# Fitting an antibody Fv to a CBM20 domain-containing protein

A surface that mixes exposed aromatic rings, charged side chains and open backbone groups poses an awkward problem: a binder has to cover the greasy parts without stranding polar groups away from water. The site here, on a CBM20 domain-containing protein from Opitutae, was of that kind. All structures and outcomes below were predicted from models of the antibody Fv with its target, and none was measured.

Target sequence: MKKTTKTTKSKALTPANKTKKAAAAPASKPRKTTPAVKKTTPAPVVTKITAQIDVGFGNTLYLRGEAPGLNWEHGVPMDCVADDQWTFTLPESVGPVIFKFLLNDEVWCAGDDFTLAPGSSGTFKPEF

Starting Fv: VH: QVQLVQSGAEVKKPGASVKVSCKASGYTSTSLHVNWVRQAPGQGLEWMGWILPVIGLTNYAQKVQGRVTMTADTSTSTAYMDLRSLRSDDTAVYYCARQDKTRSSRFLTVWGQGTTVTVSS VL: DIVMTQTPLSLSVTPGQPASISCKSSQSLVDNNGENDLYWYLQKPGQPPQLLIYKASNRASGVPDRFSGSGSGTDFTLKISRVEAEDVGIYYCMQFLNNQATFGQGTKVEIK

The two are predicted to dock like this:
């Protein structure tokens, strides 16, 4: 998330994320093509969930929900790709994706469950 | 069993500041919001805001925005509420309360004993 | 801010008789899951508040079944089927929608 919020910034807040190389998933199409014959098989449809929030040093965002690879009982950690950016790529889904963010698999984000249509991706700004 | 123990009563003059402490004892967690609620004499409850200690995130009621600072010291399991530029209508009992952790509910289950703050000239 | 309005502000009840307290909100408290973000607290004399009802109709642990909550949207009711001496105090409704809370003005319940 943006560092400039209406909430008062605490001294305890530091970027919790180690410098990780951003995983470019889902990968963009290649910028250039070779003259090689391409296979006609389409790329798999994937869903990418992105959260914009800085949760401070030592903290991790998790997902729980109803989707392939998610459940409501145990959180799955998201990948930290910047101080305020977290991503998770779901396996291909034929149904809607329903989920919530958790801080350290302990603190539920505020508000209702989030949803994504099948095959779509989204960027969210969870609040805690 | 968690208990919230607050600092003692304070008498202040208008224009001063007050800082109330709220120490959690027993099993504690930095992942539970600590809310602050005040009650002026003969009046109802007024929510002031909360802090999430694990990341120091705060959220303040509009009426006190700009005059209040909430902090937490996770090493001592203590939350603080600092109210500045005191006025006589800040005279109240100030409570801290721990917010319960559920997916969809935000309710206050454990309350401190209250701290009386009297602002008089 | 969401304004919470309680009626009556004061209630005198003969022991063993029912009591009913209304709480109205300035906005709907229904979330996308169809649940109502409405809570009831009792503050007994000389004590901090204690939770009675959460999500409009669910009793908190240890709360006697003579307490019940109902309502939806903007209109909510707390009922005490048979008021006992230990039920004396001030009753508050509270909402916590949008990650901020507001309380009603309170309803003082006394035994006459």
């Amino acid at each position: 998330m943006k560092k400039t919020t209406k909430t008062t910034k605490s001294k305890a807040l530091t970027p919790a994320n180690k410098t990780k190389k951003a995983a470019a998933a889902p990968a963009s199409k290649p910028r250039k093509t070779t003259p090689a014959v391409k296979k006609t098989t389409p790329a798999p449809v994937v869903t990418k969930i992105t959260a914009q929030i800085d949760v401070g040093f030592g903290n991790t965002l998790y997902l729980r929900g109803e989707a392939p690879g998610l459940n409501w009982e145990h959180g799955v950690p998201m990948d930290c790709v910047a101080d305020d950016q977290w991503t998770f790529t779901l396996p291909e889904s034929v149904g809607p994706v329903i989920f919530k963010f958790l801080l350290n698999d302990e603190v539920w984000c505020a508000g209702d469950d989030f949803t994504l249509a099948p095959g779509s991706s989204g960027t969210f700004k969870p609040e805690f | 069993q968690v208990q919230l123990v607050q600092s003692g009563a304070e008498v202040k003059k208008p224009g001063a500041s007050v800082k109330v402490s709220c120490k959690a004892s027993g099993y504690t967690s930095t992942s539970l919001h600590v809310n602050w609620v005040r009650q002026a004499p003969g009046q109802g409850l007024e929510w002031m805001g909360w802090i999430l200690p694990v990341i120091g995130l705060t959220n303040y009621a509009q009426k006190v925005q700009g005059r209040v600072t909430m902090t937490a010291d996770t090493s001592t399991s203590t939350a603080y509420m600092d109210l500045r530029s005191l006025r006589s209508d800040d005279t109240a009992v100030y409570y801290c309360a721990r917010q319960d952790k559920t997916r969809s509910s935000r309710f206050l289950t454990v309350w401190g004993q209250g701290t009386t703050v009297t602002v008089s000239s | 801010d969401i304004v919470m309005t309680q009626t009556p502000l004061s209630l005198s009840v003969t022991p063993g008789q029912p009591a009913s307290i209304s709480c109205k909100s300035s906005q709907s408290l229904v979330d996308n899951n169809g649940e109502n973000d409405l809570y009831w607290y009792l503050q007994k004399p000389g004590q901090p508040p204690q939770l009675l009802i959460y999500k409009a109709s669910n009793r908190a642990s240890g709360v006697p079944d003579r307490f019940s909550g109902s309502g939806s949207g903007t209109d909510f009711t707390l009922k005490i089927s048979r008021v006992e001496a230990e039920d004396v105090g001030i009753y508050y409704c509270m909402q916590f929608l949008n990650n901020q809370a507001t309380f009603g003005q309170g309803t003082k319940v006394e035994i006459k």

HC and LC mark the binder's heavy and light chains. Numbering runs sequentially along each chain rather than following an antibody scheme.

## 1. HC Thr102 to Asp

Mutating HC Thr102 to Asp in CDR-H3 left computed binding about level, so the starting design remained the running best. Either side chain only grazed target Trp108. HC Lys101 lost its packing against target Glu106, and HC Arg106 its hydrogen bond to the backbone of target Cys109, at no evident net cost.

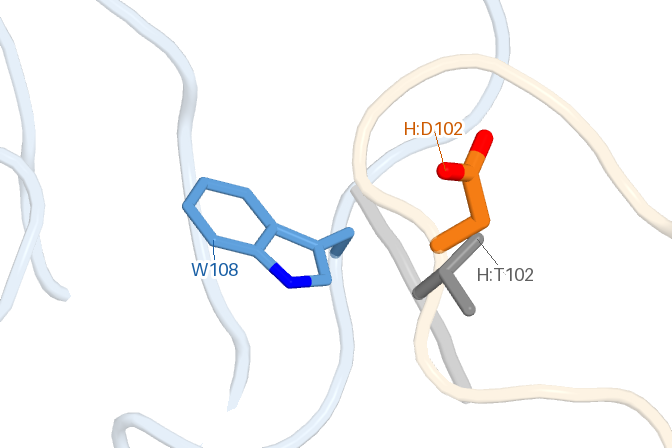
HC Thr102 to Asp beside target Trp108, with the old side chain gray, the new one orange and target residues blue. In every panel, a dashed line is a polar contact in that particular model; the description keeps to bonds found in a majority of the models.

## 2. HC Arg103 to Lys

HC Arg103 to Lys was far inferior by the score and was dropped. This CDR-H3 arginine had rested against target Trp72, Lys100 and Trp108, formed a salt bridge with target Asp113, and hydrogen-bonded through its own backbone to target Lys100. The variant could not be placed reliably. Lysine keeps the charge, which suggested that the flat guanidinium group, well suited to lying against aromatic rings, also mattered.

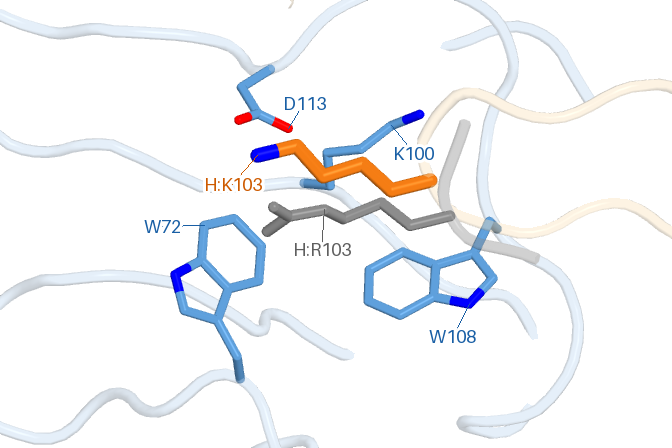
HC Arg103 to Lys, laid onto the earlier pose, with target Trp72, Lys100, Trp108 and Asp113.

## 3. HC Arg103 to Tyr

With HC Arg103 to Tyr, computed binding went down sharply, and arginine stayed. No trustworthy pose emerged. Tyrosine offers a flat face to the target's tryptophans but cannot form the salt bridge to target Asp113, so the position probably needed shape and charge together.

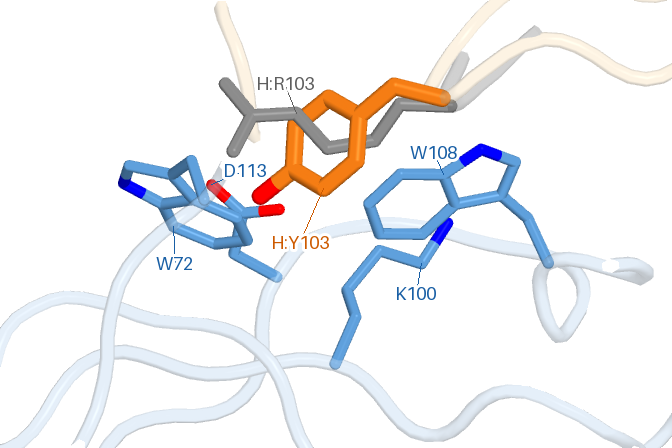
HC Arg103 to Tyr, laid onto the earlier pose, with target Trp72, Lys100, Trp108 and Asp113.

## 4. HC Ile55 to Leu

Changing HC Ile55 to Leu in CDR-H2 gave a design far inferior by the score, which was discarded. Isoleucine had packed against target Leu103, while the variant had no dependable pose. The two side chains are isomers, so branching may have been important to the fit, though no new contacts were available to confirm it.

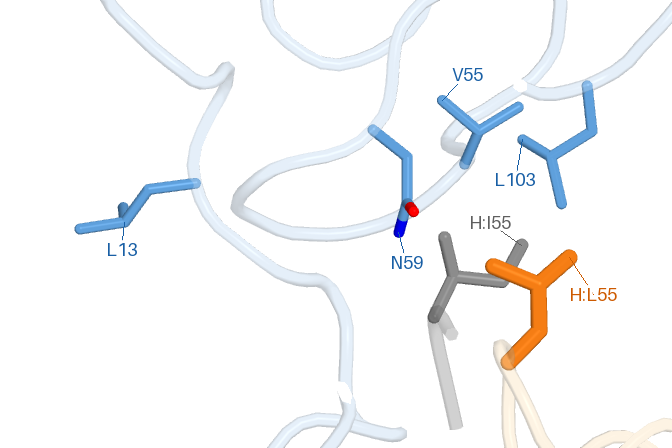
HC Ile55 to Leu with target Leu13, Val55, Asn59 and Leu103.

## 5. HC Leu52 to Asn

HC Leu52 to Asn sent computed binding steeply down, leaving the starting design in place. This CDR-H2 leucine had lain against target Val107, and without it the placement became uncertain. A polar amide was presumably a poor partner for valine, which offers no side-chain hydrogen bond in exchange for displaced water.

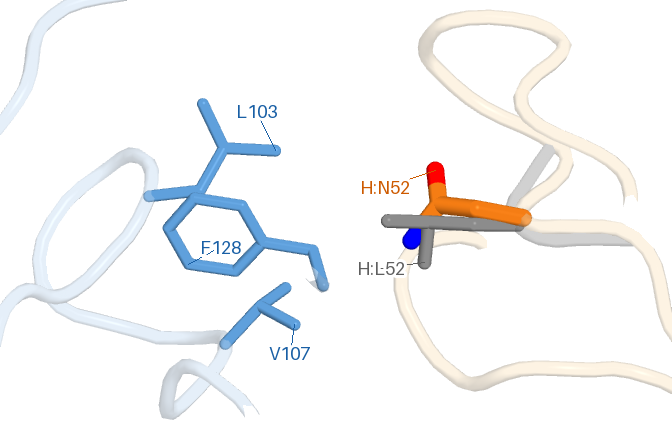
HC Leu52 to Asn, laid onto the earlier pose, with target Leu103, Val107 and Phe128.

## 6. HC Lys101 to Glu

HC Lys101 to Glu in CDR-H3 was far superior by the score and became the running best. Lysine had packed against target Glu106. In a shifted pose, glutamate lay against target Trp108 and hydrogen-bonded to its backbone, while HC Arg106 lost its bond to the backbone of target Cys109.

Charge alone would have argued for lysine near an acidic residue, but that contact had not been a salt bridge. A carboxylate can accept a hydrogen bond from a backbone NH, which lysine's side chain cannot, and this plausibly drove the gain.

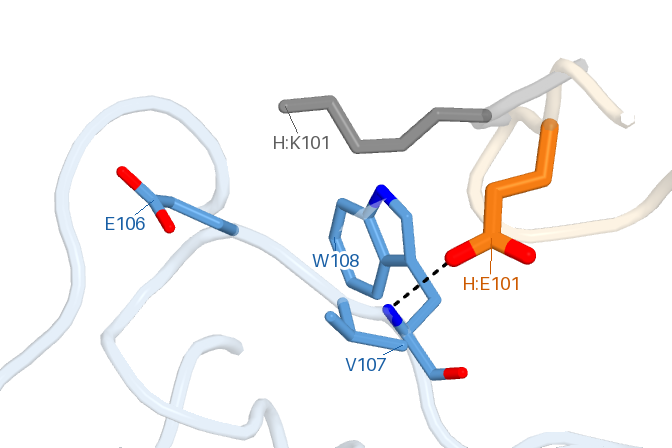
HC Lys101 to Glu with target Glu106, Val107 and Trp108.

## 7. HC Leu57 to Lys

After HC Leu57 to Lys in CDR-H2, computed binding went down, and leucine was retained. The pose shifted, and packing against target Phe128 gave way to a hydrogen bond with that residue's backbone. The polar contact apparently did not repay the loss of hydrophobic cover.

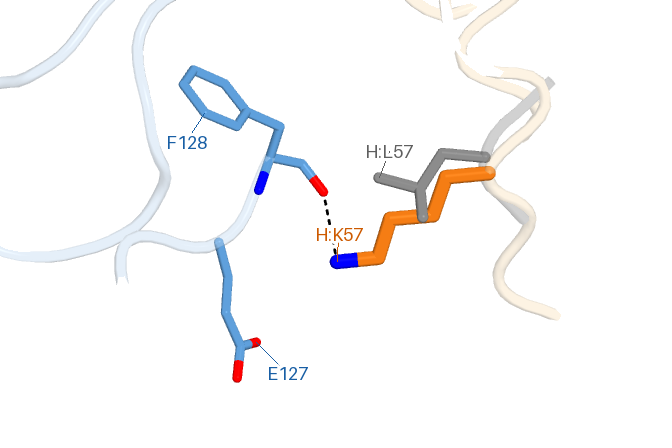
HC Leu57 to Lys with target Glu127 and Phe128.

## 8. HC Leu57 to Lys and LC Phe96 to Asp

Pairing HC Leu57 to Lys with LC Phe96 to Asp proved far inferior by the score, and neither was kept. The Fv adopted a different pose, with lysine again trading packing on target Phe128 for a bond to its backbone. LC position 96, in CDR-L3, made no consistent target contact in either form. Aspartate there may have disturbed the support for the loops, but it was never tested alone.

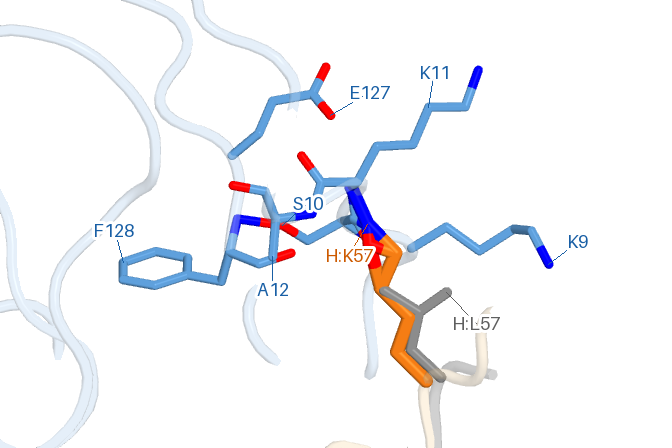
HC Leu57 to Lys, with the old binder laid onto the new pose, near target Lys9, Ser10, Lys11, Ala12, Glu127 and Phe128.

## 9. HC Arg103 to Thr and LC Asn99 to Val

HC Arg103 to Thr together with LC Asn99 to Val took computed binding far down, so both were dropped. In a different pose, threonine lacked arginine's network and merely brushed target Met1, Lys2, Thr4 and Trp108. In CDR-L3, asparagine had packed against target Ala110 and bonded to the backbone of target Phe128, whereas valine rested on target Glu127. The earlier steps made the missing arginine a likely cause, without excluding a cost from valine.

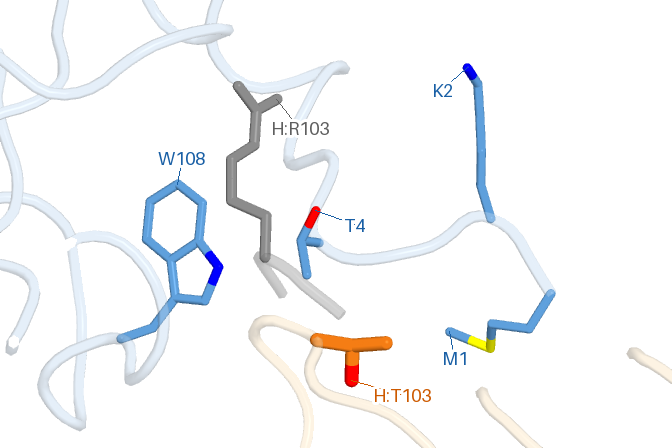
HC Arg103 to Thr, with the old binder laid onto the new pose, near target Met1, Lys2, Thr4 and Trp108.

## 10. HC Leu32 to His and LC Asp31 to Ser

With HC Leu32 to His and LC Asp31 to Ser, computed binding went up, and both joined HC Glu101 in the running best. The CDR-L1 aspartate had held a negative charge close to target Asp112, which the neutral serine only skimmed. HC position 32, in CDR-H1, had no lasting target contact before or after. The pose shifted, and HC Arg103 stopped packing against target Lys100. Relief of repulsion was the simplest explanation, but neither mutation was isolated.

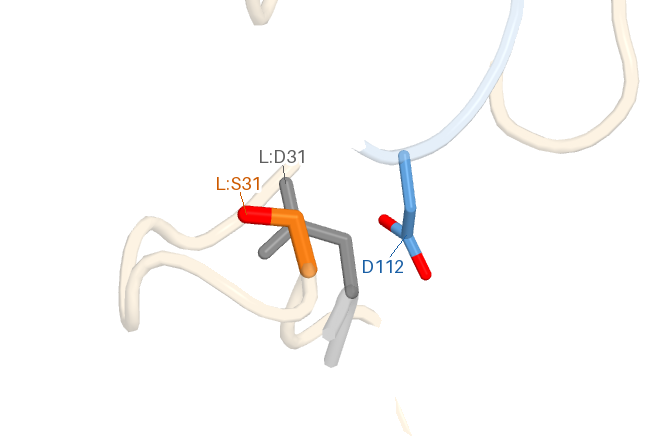
LC Asp31 to Ser beside target Asp112.

## 11. HC Pro53 to Ala and LC Asp37 to Gln

The combination of HC Pro53 to Ala in CDR-H2 and LC Asp37 to Gln in CDR-L1 was inferior by the score and was set aside. Neither position steadily touched the target in either design. The shifted pose even added packing, of HC Ile55 against target Val55 and HC Arg103 against target Lys100, so the contacts did not explain the decline.

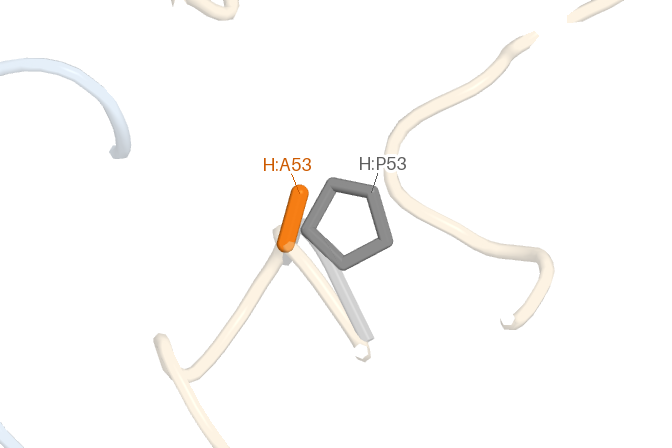
HC Pro53 to Ala, with the old binder laid onto the new pose and no target residue close enough to draw.

## 12. HC Arg106 to Asn

Mutating HC Arg106 to Asn in CDR-H3 brought computed binding down, and the running best stood. Arginine had hydrogen-bonded to the backbone of target Trp108 and leaned on target Ala110. The pose shifted and asparagine held no stable contact, probably because it was too short to span the gap.

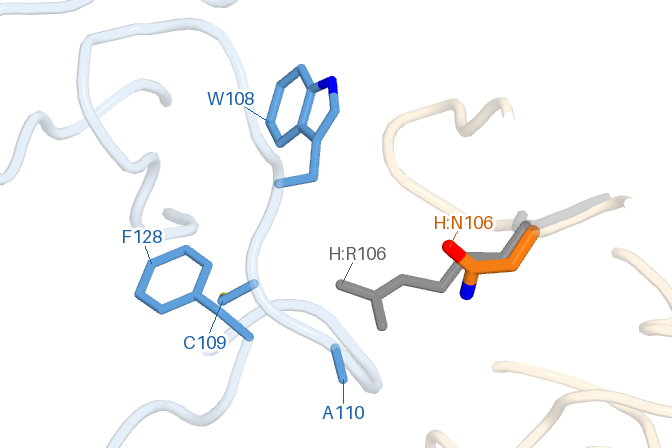
HC Arg106 to Asn with target Trp108, Cys109, Ala110 and Phe128.

## 13. HC His33 to Ile and LC Asn32 to His

HC His33 to Ile plus LC Asn32 to His was far inferior by the score, and neither was carried forward. In CDR-L1, histidine preserved asparagine's packing and main-chain hydrogen bond to target Asp112 but lost the bond to the backbone of target Asp113. In CDR-H1, HC His33 had lightly touched target Val107 and Phe128, and isoleucine grazed only the valine.

As the pose shifted, HC Ser31 lost its hydrogen bond to target Glu106, HC Leu57 came off target Phe128, and LC Asn99 came off target Ala110. These scattered losses may explain the size of the drop, which could not be assigned to either mutation.

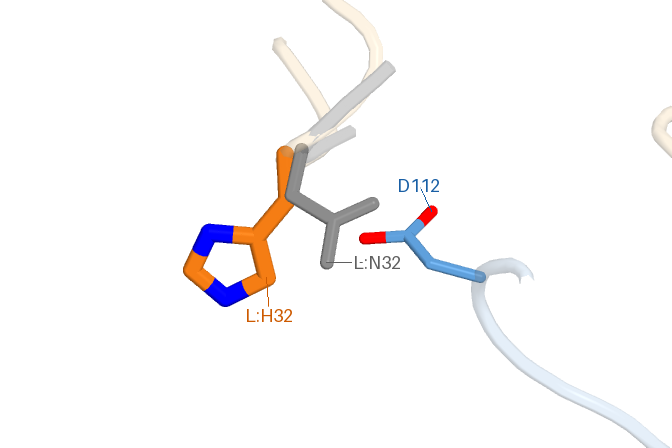
LC Asn32 to His, with the old binder laid onto the new pose, beside target Asp112.

## 14. HC Thr30 to Ser

HC Thr30 to Ser in CDR-H1 was roughly equal by the score, so threonine stayed. Although the pose shifted, neither residue consistently engaged the target, suggesting that threonine's methyl group contributed little.

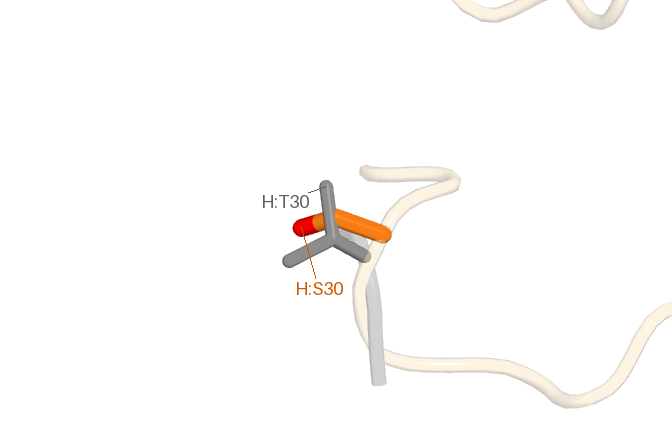
HC Thr30 to Ser, with the old binder laid onto the new pose and no target residue close enough to draw.

## 15. HC Thr102 to Asp

HC Thr102 to Asp, now made in the updated running best, again left computed binding essentially unchanged and was not adopted. Both residues made only glancing contact with target Trp108, as expected of a peripheral position.

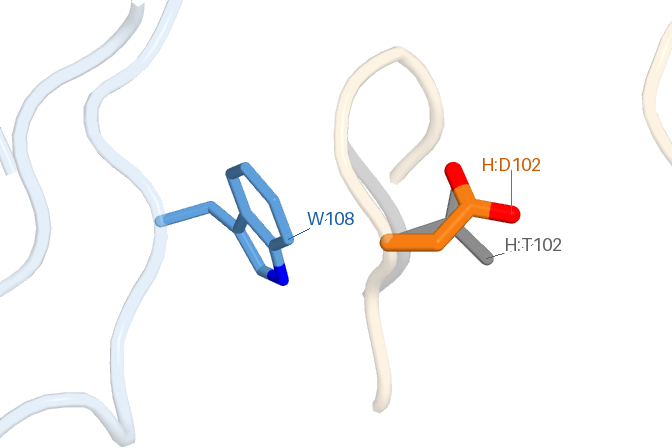
HC Thr102 to Asp beside target Trp108.

## The best design and what the predictions favored

The overall best came from step 10 and carried HC Lys101 to Glu, HC Leu32 to His and LC Asp31 to Ser. It was far superior to the start by the score, with a confidently predicted interface.

Final Fv: VH: QVQLVQSGAEVKKPGASVKVSCKASGYTSTSHHVNWVRQAPGQGLEWMGWILPVIGLTNYAQKVQGRVTMTADTSTSTAYMDLRSLRSDDTAVYYCARQDETRSSRFLTVWGQGTTVTVSS VL: DIVMTQTPLSLSVTPGQPASISCKSSQSLVSNNGENDLYWYLQKPGQPPQLLIYKASNRASGVPDRFSGSGSGTDFTLKISRVEAEDVGIYYCMQFLNNQATFGQGTKVEIK

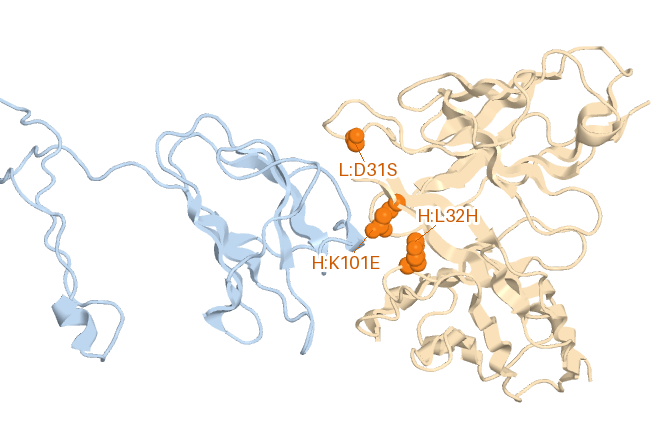
The whole final complex, with the target pale blue, the binder pale orange and side chains that differ from the start as orange spheres.

The predictions favored a CDR-H3 gathered around target Trp108: glutamate at HC 101 and a long arginine at HC 106 to bond with its backbone, and arginine at HC 103 to combine tryptophan packing with a salt bridge to target Asp113. In CDR-H2 they favored closely fitted hydrophobic side chains, with HC Leu52, Ile55 and Leu57 against target Val107, Leu103 and Phe128, respectively. HC Trp50 on target Phe128 and HC Ser31 on target Glu106 were also part of the interface but were never varied.

The light-chain evidence came only from paired mutations. It pointed toward a neutral residue at LC 31, near target Asp112, and asparagines at LC 32 and 99 to bond with the target backbone.

The changes to avoid, by these predictions, were making the CDR-H2 hydrophobic contacts polar, shortening HC Arg106 and replacing HC Arg103. Even conservative swaps, HC Arg103 to Lys and HC Ile55 to Leu, carried a large cost in computed binding.